# Design review: a minibinder against a ParE-like toxin domain

Target, a ParE-like toxin domain-containing protein from Verrucomicrobiales: MNSSVTASFRQALAALPPQVQARAKKQYQLWSSDHWHPSLHFKRVGPYWSARVDKGYRALGLEKKGRIYWFWIGPHDEYEERI

Starting minibinder, 63 residues: MSEKKKEFMKMLESAFEEILEDLEKDFEEKVKNGEDTEEAAKDLIKVVIEMLMDLLYFEKKNQ

Here is the predicted structure of the unmutated complex.
């Protein structure tokens, strides 16, 4: 399973606190080596894949043809409103 | 619709556009490599329809 990030994801990520940006980078690297690592909370939620960045932030992706397009990252309370 | 919901929908739309670009490239590569053009087109269409139906179903369920 491969992945990429969308332009909108990169913009949203760049607007977050630097420590969240560093955490997101670490979690993306972890996902690349071990999709099912417990800290990722990688799971299907409706039409999306969901992953945990840290306790306050989540990411959402769409999967097609074995690739996940990570398109959204944001606060946990916003995430709860979208799932 | 709230400002945060509007932003989310824009990000979702942008993701859909990127996926379509990748699917178009896949289609072109299959044709260039001599694969059956009709079968490649059917696969592309099926993937797009499935993606749209998943999104529509989820939106309807959460209204």
């Amino acid at each position: 399973m491969n992945s990429s990030v969308t332009a909108s994801f990169r913009q949203a990520l760049a607007a977050l606190p630097p420590q969240v940006q560093a955490r997101a980078k670490k979690q993306y690297q972890l996902w690349s080596s071990d999709h099912w690592h417990p800290s990722l909370h990688f799971k299907r939620v409706g039409p999306y894949w969901s992953a945990r960045v840290d306790k306050g932030y989540r990411a959402l992706g769409l999967e097609k043809k074995g690739r996940i397009y990570w398109f959204w990252i944001g606060p946990h309370d916003e995430y709860e409103e979208r799932i | 619709m709230s400002e945060k919901k509007k932003e989310f929908m824009k990000m979702l739309e942008s993701a859909f556009e990127e996926i379509l670009e990748d699917l178009e490239k896949d289609f072109e590569e299959k044709v260039k490599n001599g694969e059956d053009t009709e079968e490649a087109a059917k696969d592309l269409i099926k993937v797009v329809i499935e993606m749209l139906m998943d999104l529509l179903y989820f939106e309807k369920k959460n209204q």

The site centred on the target's strands, where Tyr48, Leu60, Leu62, Tyr69, Phe71 and Trp72 formed a largely hydrophobic surface. Target Lys64 and Lys65 made one border positive, while Glu78, Glu81 and Arg82 lined a neighbouring helix. The binder laid helix 1 across the hydrophobic surface, and its helix 2 reached the two lysines and the target's Gly46–Pro47 loop.

All structures and binding effects described here were computed, not measured.

## 1. K32A

Binder Lys32, in helix 1, had no lasting contact with the target. When introduced into the starting design, K32A had essentially no effect on predicted binding. Alanine made no contact either, suggesting that the position lay outside the interface. The substitution was not kept.

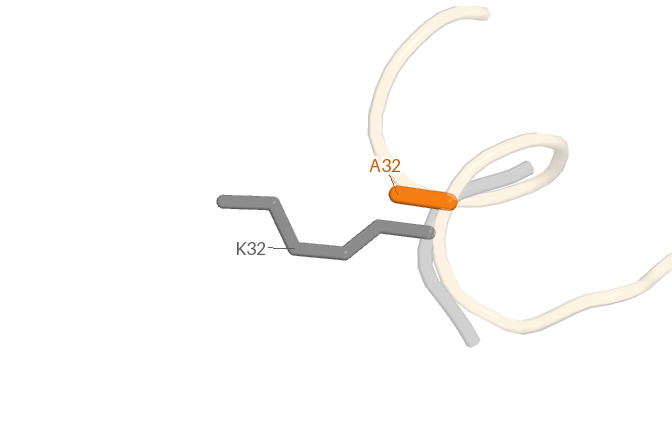
K32A, with the old side chain in gray and the new in orange; target residues, blue in close-ups, are too distant to appear here. Dashes in these pictures mark polar contacts in a single prediction; only those that persist from model to model count as bonds in the text.

## 2. E18D

Glu18, in binder helix 1, rested against target Thr6 and hydrogen-bonded to the backbone of Ala7. Versus the best design so far, the E18D mutant was predicted to be about as good a binder. The shorter aspartate lost both contacts but met target Tyr69, which may have compensated. Glu18 stayed.

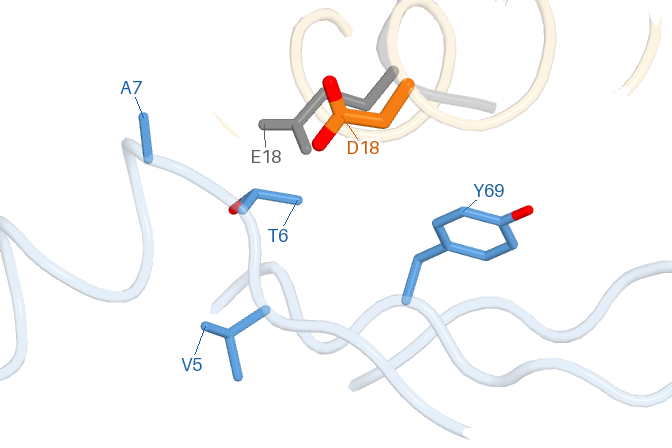
E18D beside target Val5, Thr6, Ala7 and Tyr69.

## 3. F58Y

Phe58, in binder helix 2, lay against target Gly46, Pro47, Tyr48 and Ile83. According to the structural model, F58Y left binding about the same. Tyrosine touched the same residues, and its hydroxyl apparently added nothing useful. Phenylalanine was retained.

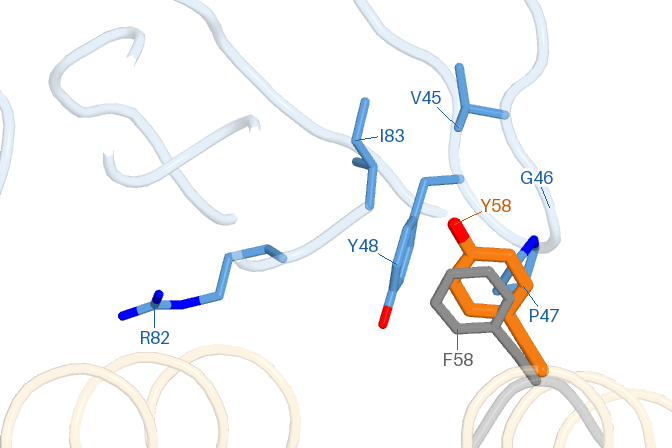
F58Y with target residues including Gly46, Pro47, Tyr48 and Ile83.

## 4. F8V

Phe8, in binder helix 1, nestled among target Tyr48, Leu60, Phe71, Trp72 and Arg82. For F8V, predicted binding was lower. Valine reached only Arg82, probably leaving the hydrophobic pocket underfilled. Other contacts shifted, but new salt bridges from binder Glu50 and Asp54 to target Lys64 did not rescue the mutant, and it was dropped.

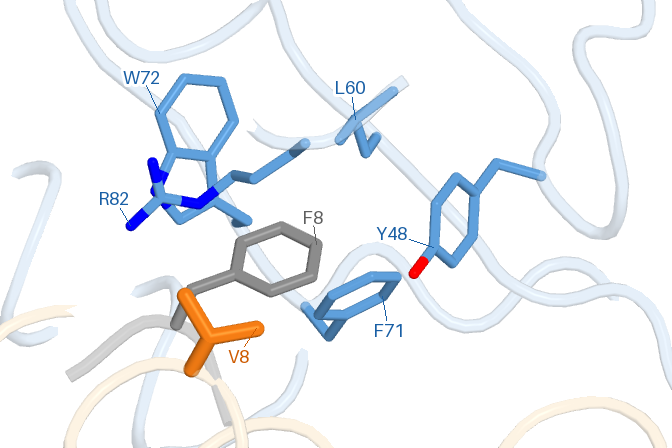
F8V among target Tyr48, Leu60, Phe71, Trp72 and Arg82.

## 5. L12V

Binder Leu12, one turn further along helix 1, contacted target Leu62 and Phe71. When introduced into this binder, L12V impaired predicted binding. Valine held on to Phe71 but lost Leu62. Its shorter reach was a likely cause, and its β-branched shape also suits helices less well. Leu12 remained.

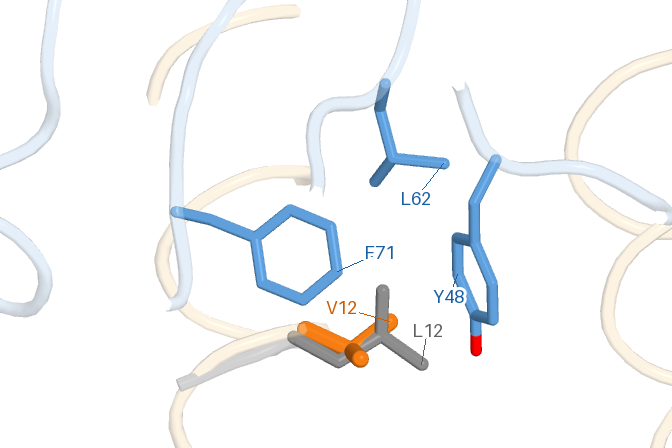
L12V facing target Tyr48, Leu62 and Phe71.

## 6. L52A

Leu52, in binder helix 2, made no persistent contact with the target. Versus the best design so far, the L52A mutant was predicted to be a much stronger binder.

Ala52 did not engage the target either, but contacts changed elsewhere. Binder Phe16 met target Leu62, binder Glu50 formed a salt bridge with target Lys64, and binder Asp43 settled against target Lys65, while binder Lys30 no longer sat near that like charge. Binder Leu55 and Phe58 lost their respective contacts with target Pro47 and Gly46. The smaller side chain may have let the helices adjust to a better fit. L52A was carried forward.

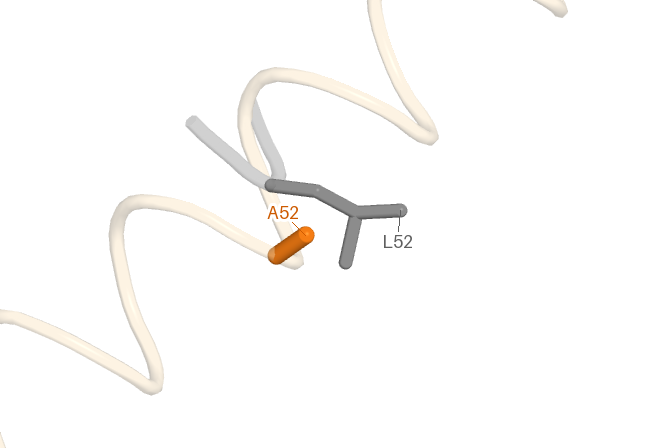
L52A, with no target residue near enough to be drawn.

## 7. F8E

In the L52A design, binder Phe8 still sat among target Tyr48, Leu60, Phe71, Trp72 and Arg82. For F8E, computed binding was far lower. Glutamate formed a salt bridge with Arg82 but lost the hydrophobic contacts and approached the like charge of target Glu81. Binder Met11 and Leu12 also let go of target Phe71 and Leu62, respectively. An ion pair seemed a poor exchange for aromatic packing, and the mutant was discarded.

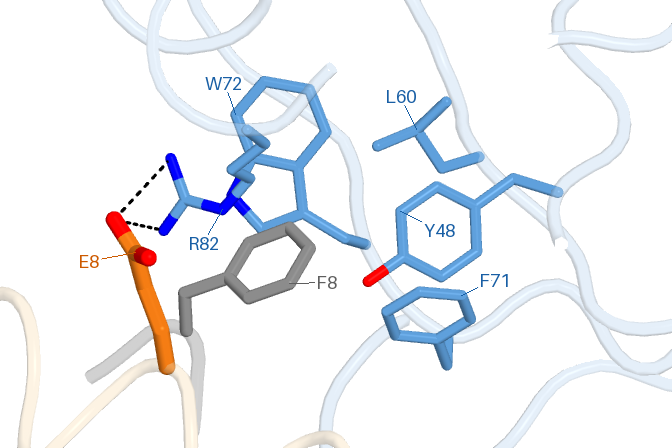
F8E with target Tyr48, Leu60, Phe71, Trp72 and Arg82.

## 8. S14A

Ser14, in binder helix 1, only grazed target Ser8. In the model, S14A left binding essentially unaffected. Alanine made the same marginal contact, so the hydroxyl appeared dispensable. The substitution was not adopted.

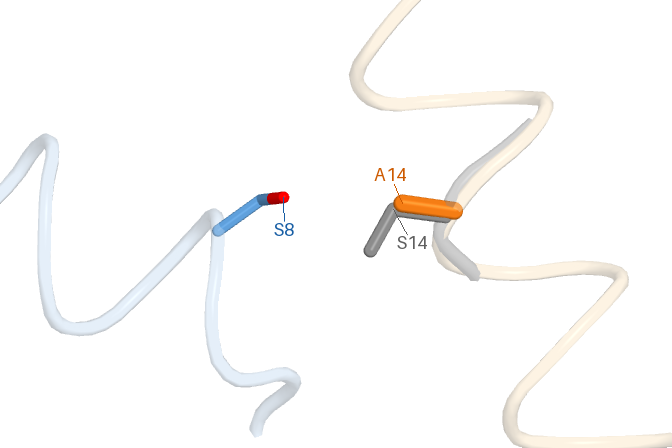
S14A next to target Ser8.

## 9. F8W

This substitution enlarged binder Phe8, whose ring contacted target Tyr48, Leu60, Phe71, Trp72 and Arg82. When introduced into this binder, F8W severely impaired predicted binding. Tryptophan traded packing against Tyr48 for a hydrogen bond to it and kept its other partners. However, binder Lys4, Leu12 and Asp43 lost their packing against target Glu78, Leu62 and Lys65, respectively. The larger ring probably nudged the binder out of position. Phe8 stayed.

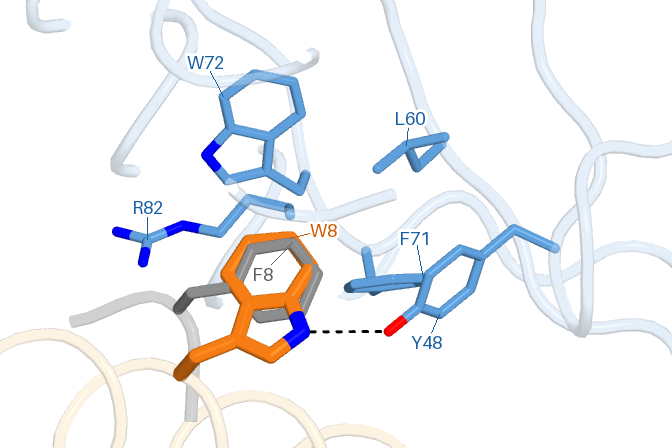
F8W amid target Tyr48, Leu60, Phe71, Trp72 and Arg82.

## 10. K5L

In the L52A design, Lys5 of binder helix 1 merely brushed target Arg82. Versus that design, the K5L mutant was expected to bind about equally well. Leucine packed against Arg82, but binder Asn62 lost its hydrogen bond to the same arginine, and the two changes may have cancelled. The substitution was left out.

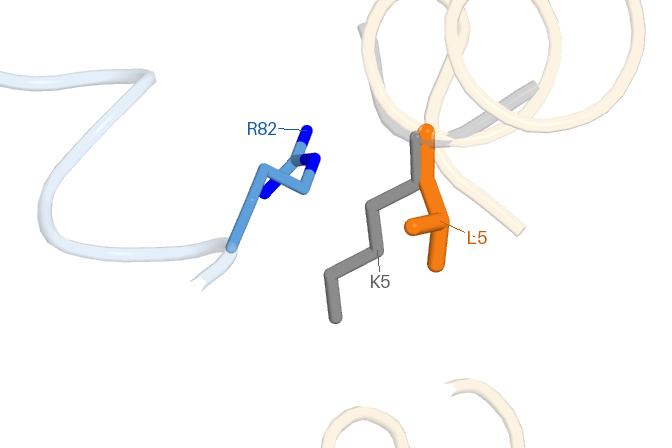
K5L beside target Arg82.

## 11. E18Q

Binder Glu18 still touched target Thr6 and hydrogen-bonded to the Ala7 backbone. According to the structural model, E18Q left binding much as it was. Glutamine lay against target Thr6 and Tyr69 without that hydrogen bond. Together with E18D, this suggested that neither the bond nor the charge was essential. Glu18 was retained.

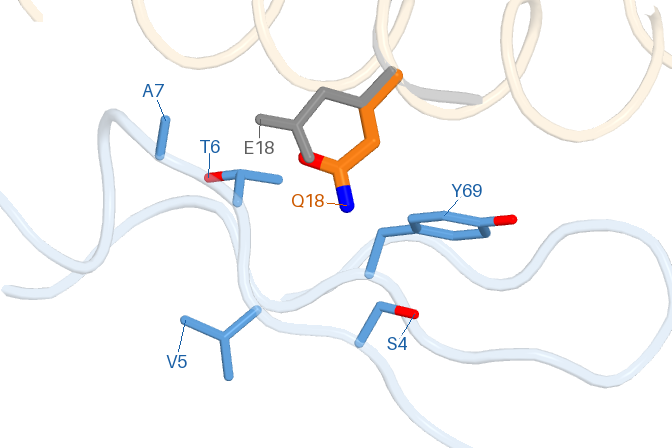
E18Q near target Ser4, Val5, Thr6, Ala7 and Tyr69.

## 12. I19W

Ile19, in binder helix 1, fitted against target Leu62, Lys64 and Tyr69. For I19W, predicted binding was much lower. Tryptophan kept Lys64 and Tyr69 but lost Leu62. Among other shifts, binder Asp43 and Val47 stopped packing against target Lys65 and Lys64, respectively. The indole was probably too bulky for both helices to stay well seated, and the mutant was dropped.

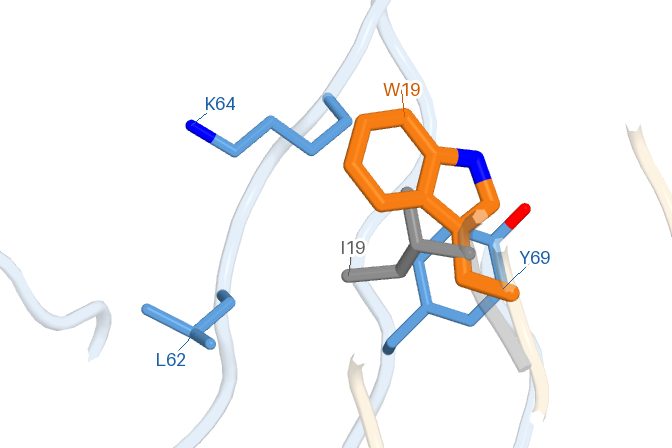
I19W against target Leu62, Lys64 and Tyr69.

## 13. M51E

Met51, in binder helix 2, had only a glancing contact with target Lys64 in the best design so far. Introducing M51E sharply impaired modelled binding. Despite the nearby lysine, glutamate found no stable partner on the target, and binder Asp54 lost its salt bridge to Lys64. Another acid close to binder Glu50 and Asp54 may have disturbed their arrangement, or methionine may have supported the binder's own packing. Met51 stayed.

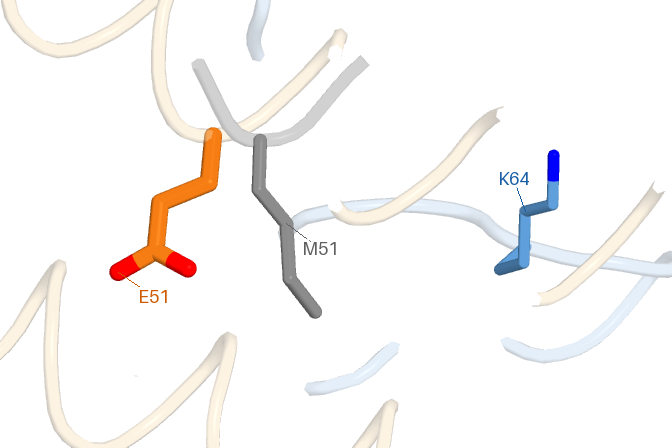
M51E near target Lys64.

## 14. T37K

Thr37, in binder helix 2, had no sustained contact with the target. Versus the best design so far, the T37K mutant was predicted to be a far weaker binder. Lysine made no contact either, but binder Glu50 and Asp54 lost their salt bridges to target Lys64. At target Lys65, binder Asp43 lost its packing and binder Lys30 drew close again. The effect appeared indirect, and the contacts did not reveal its origin. The mutant was discarded.

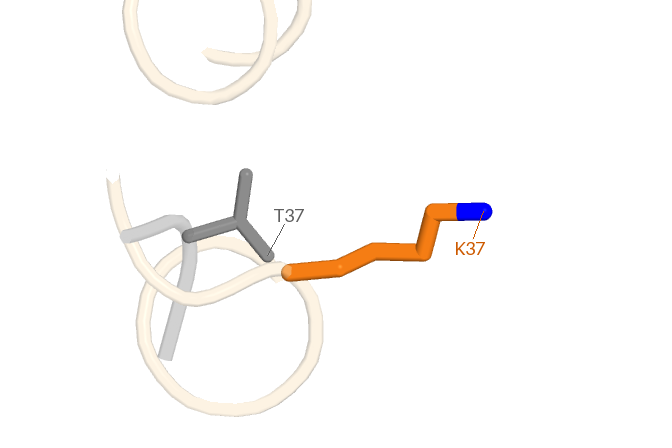
T37K, with the old binder overlaid on the new pose and no target residue close enough to show.

## 15. L12H

Binder Leu12 spanned target Leu62 and Phe71. According to the structural model, L12H greatly decreased binding. Histidine touched target Tyr48 and Phe71, but both it and binder Ile19 missed Leu62, and the salt bridge from binder Asp54 to target Lys64 disappeared. A polar ring probably suited this hydrophobic patch poorly; as with valine, losing Leu62 accompanied the decline. Leu12 remained.

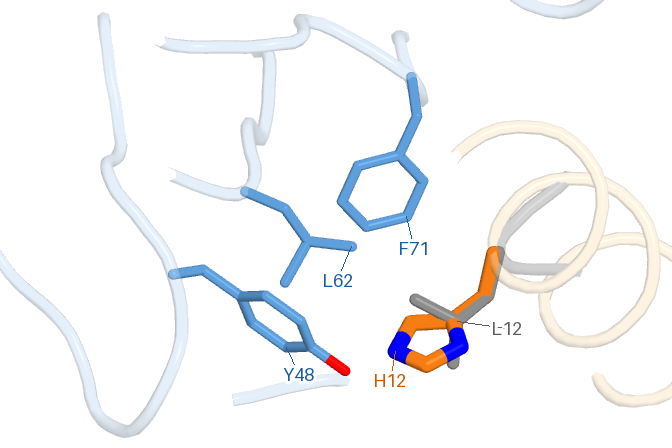
L12H with target Tyr48, Leu62 and Phe71.

## 16. K5A

Binder Lys5 made only slight contact with target Arg82. For K5A, predicted binding was higher. Alanine likewise just skimmed Arg82, so the contacts did not explain the gain. Removing the charge seemed insufficient by itself, since K5L had been neutral; alanine's small size or preference for helices may have helped. K5A was carried forward.

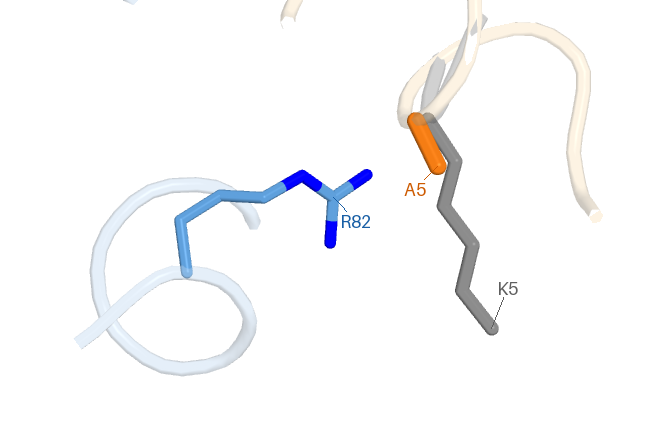
K5A alongside target Arg82.

## The resulting design and what the target favored

The best design overall was K5A+L52A, with a confidently modelled interface and far better predicted binding than the start.

Final sequence: MSEKAKEFMKMLESAFEEILEDLEKDFEEKVKNGEDTEEAAKDLIKVVIEMAMDLLYFEKKNQ

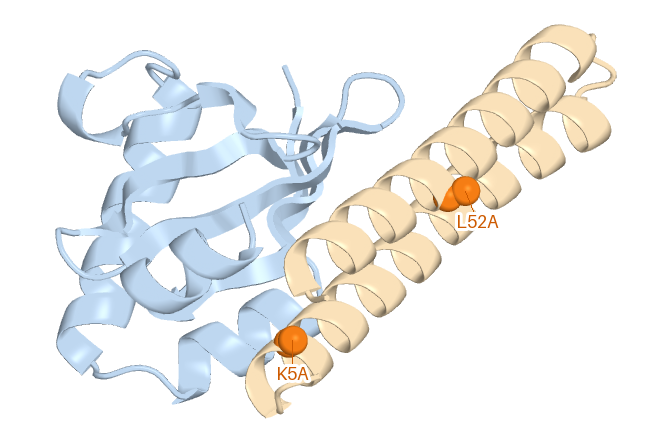
The final complex, with the target in pale blue, the binder in pale orange and the K5A+L52A side chains as orange spheres.

The predictions favored a closely fitted hydrophobic face on binder helix 1. Position 8 did best with phenylalanine, set among target Tyr48, Leu60, Phe71 and Trp72, while smaller, larger and charged replacements all fared worse. Position 12 favored leucine, reaching both target Leu62 and Phe71, over a shorter or polar side chain. Position 19 favored isoleucine over bulky tryptophan. Binder Met11, Ala15 and Phe16 completed this face but were not varied.

At the border, the best model paired binder Glu50 and Asp54 with target Lys64, and binder Asp26 and Asp43 with target Lys65. Binder Tyr57 covered target Gly46, Pro47 and Tyr48. None of these binder positions was tested directly.

Alanine was favored at binder positions 5 and 52, despite little or no target contact, and positions 14, 18, 32 and 58 tolerated the substitutions tried. The predictions argued against an acid at binder position 51, a lysine at 37, and changes that loosened the hydrophobic packing on target Leu62 and Phe71.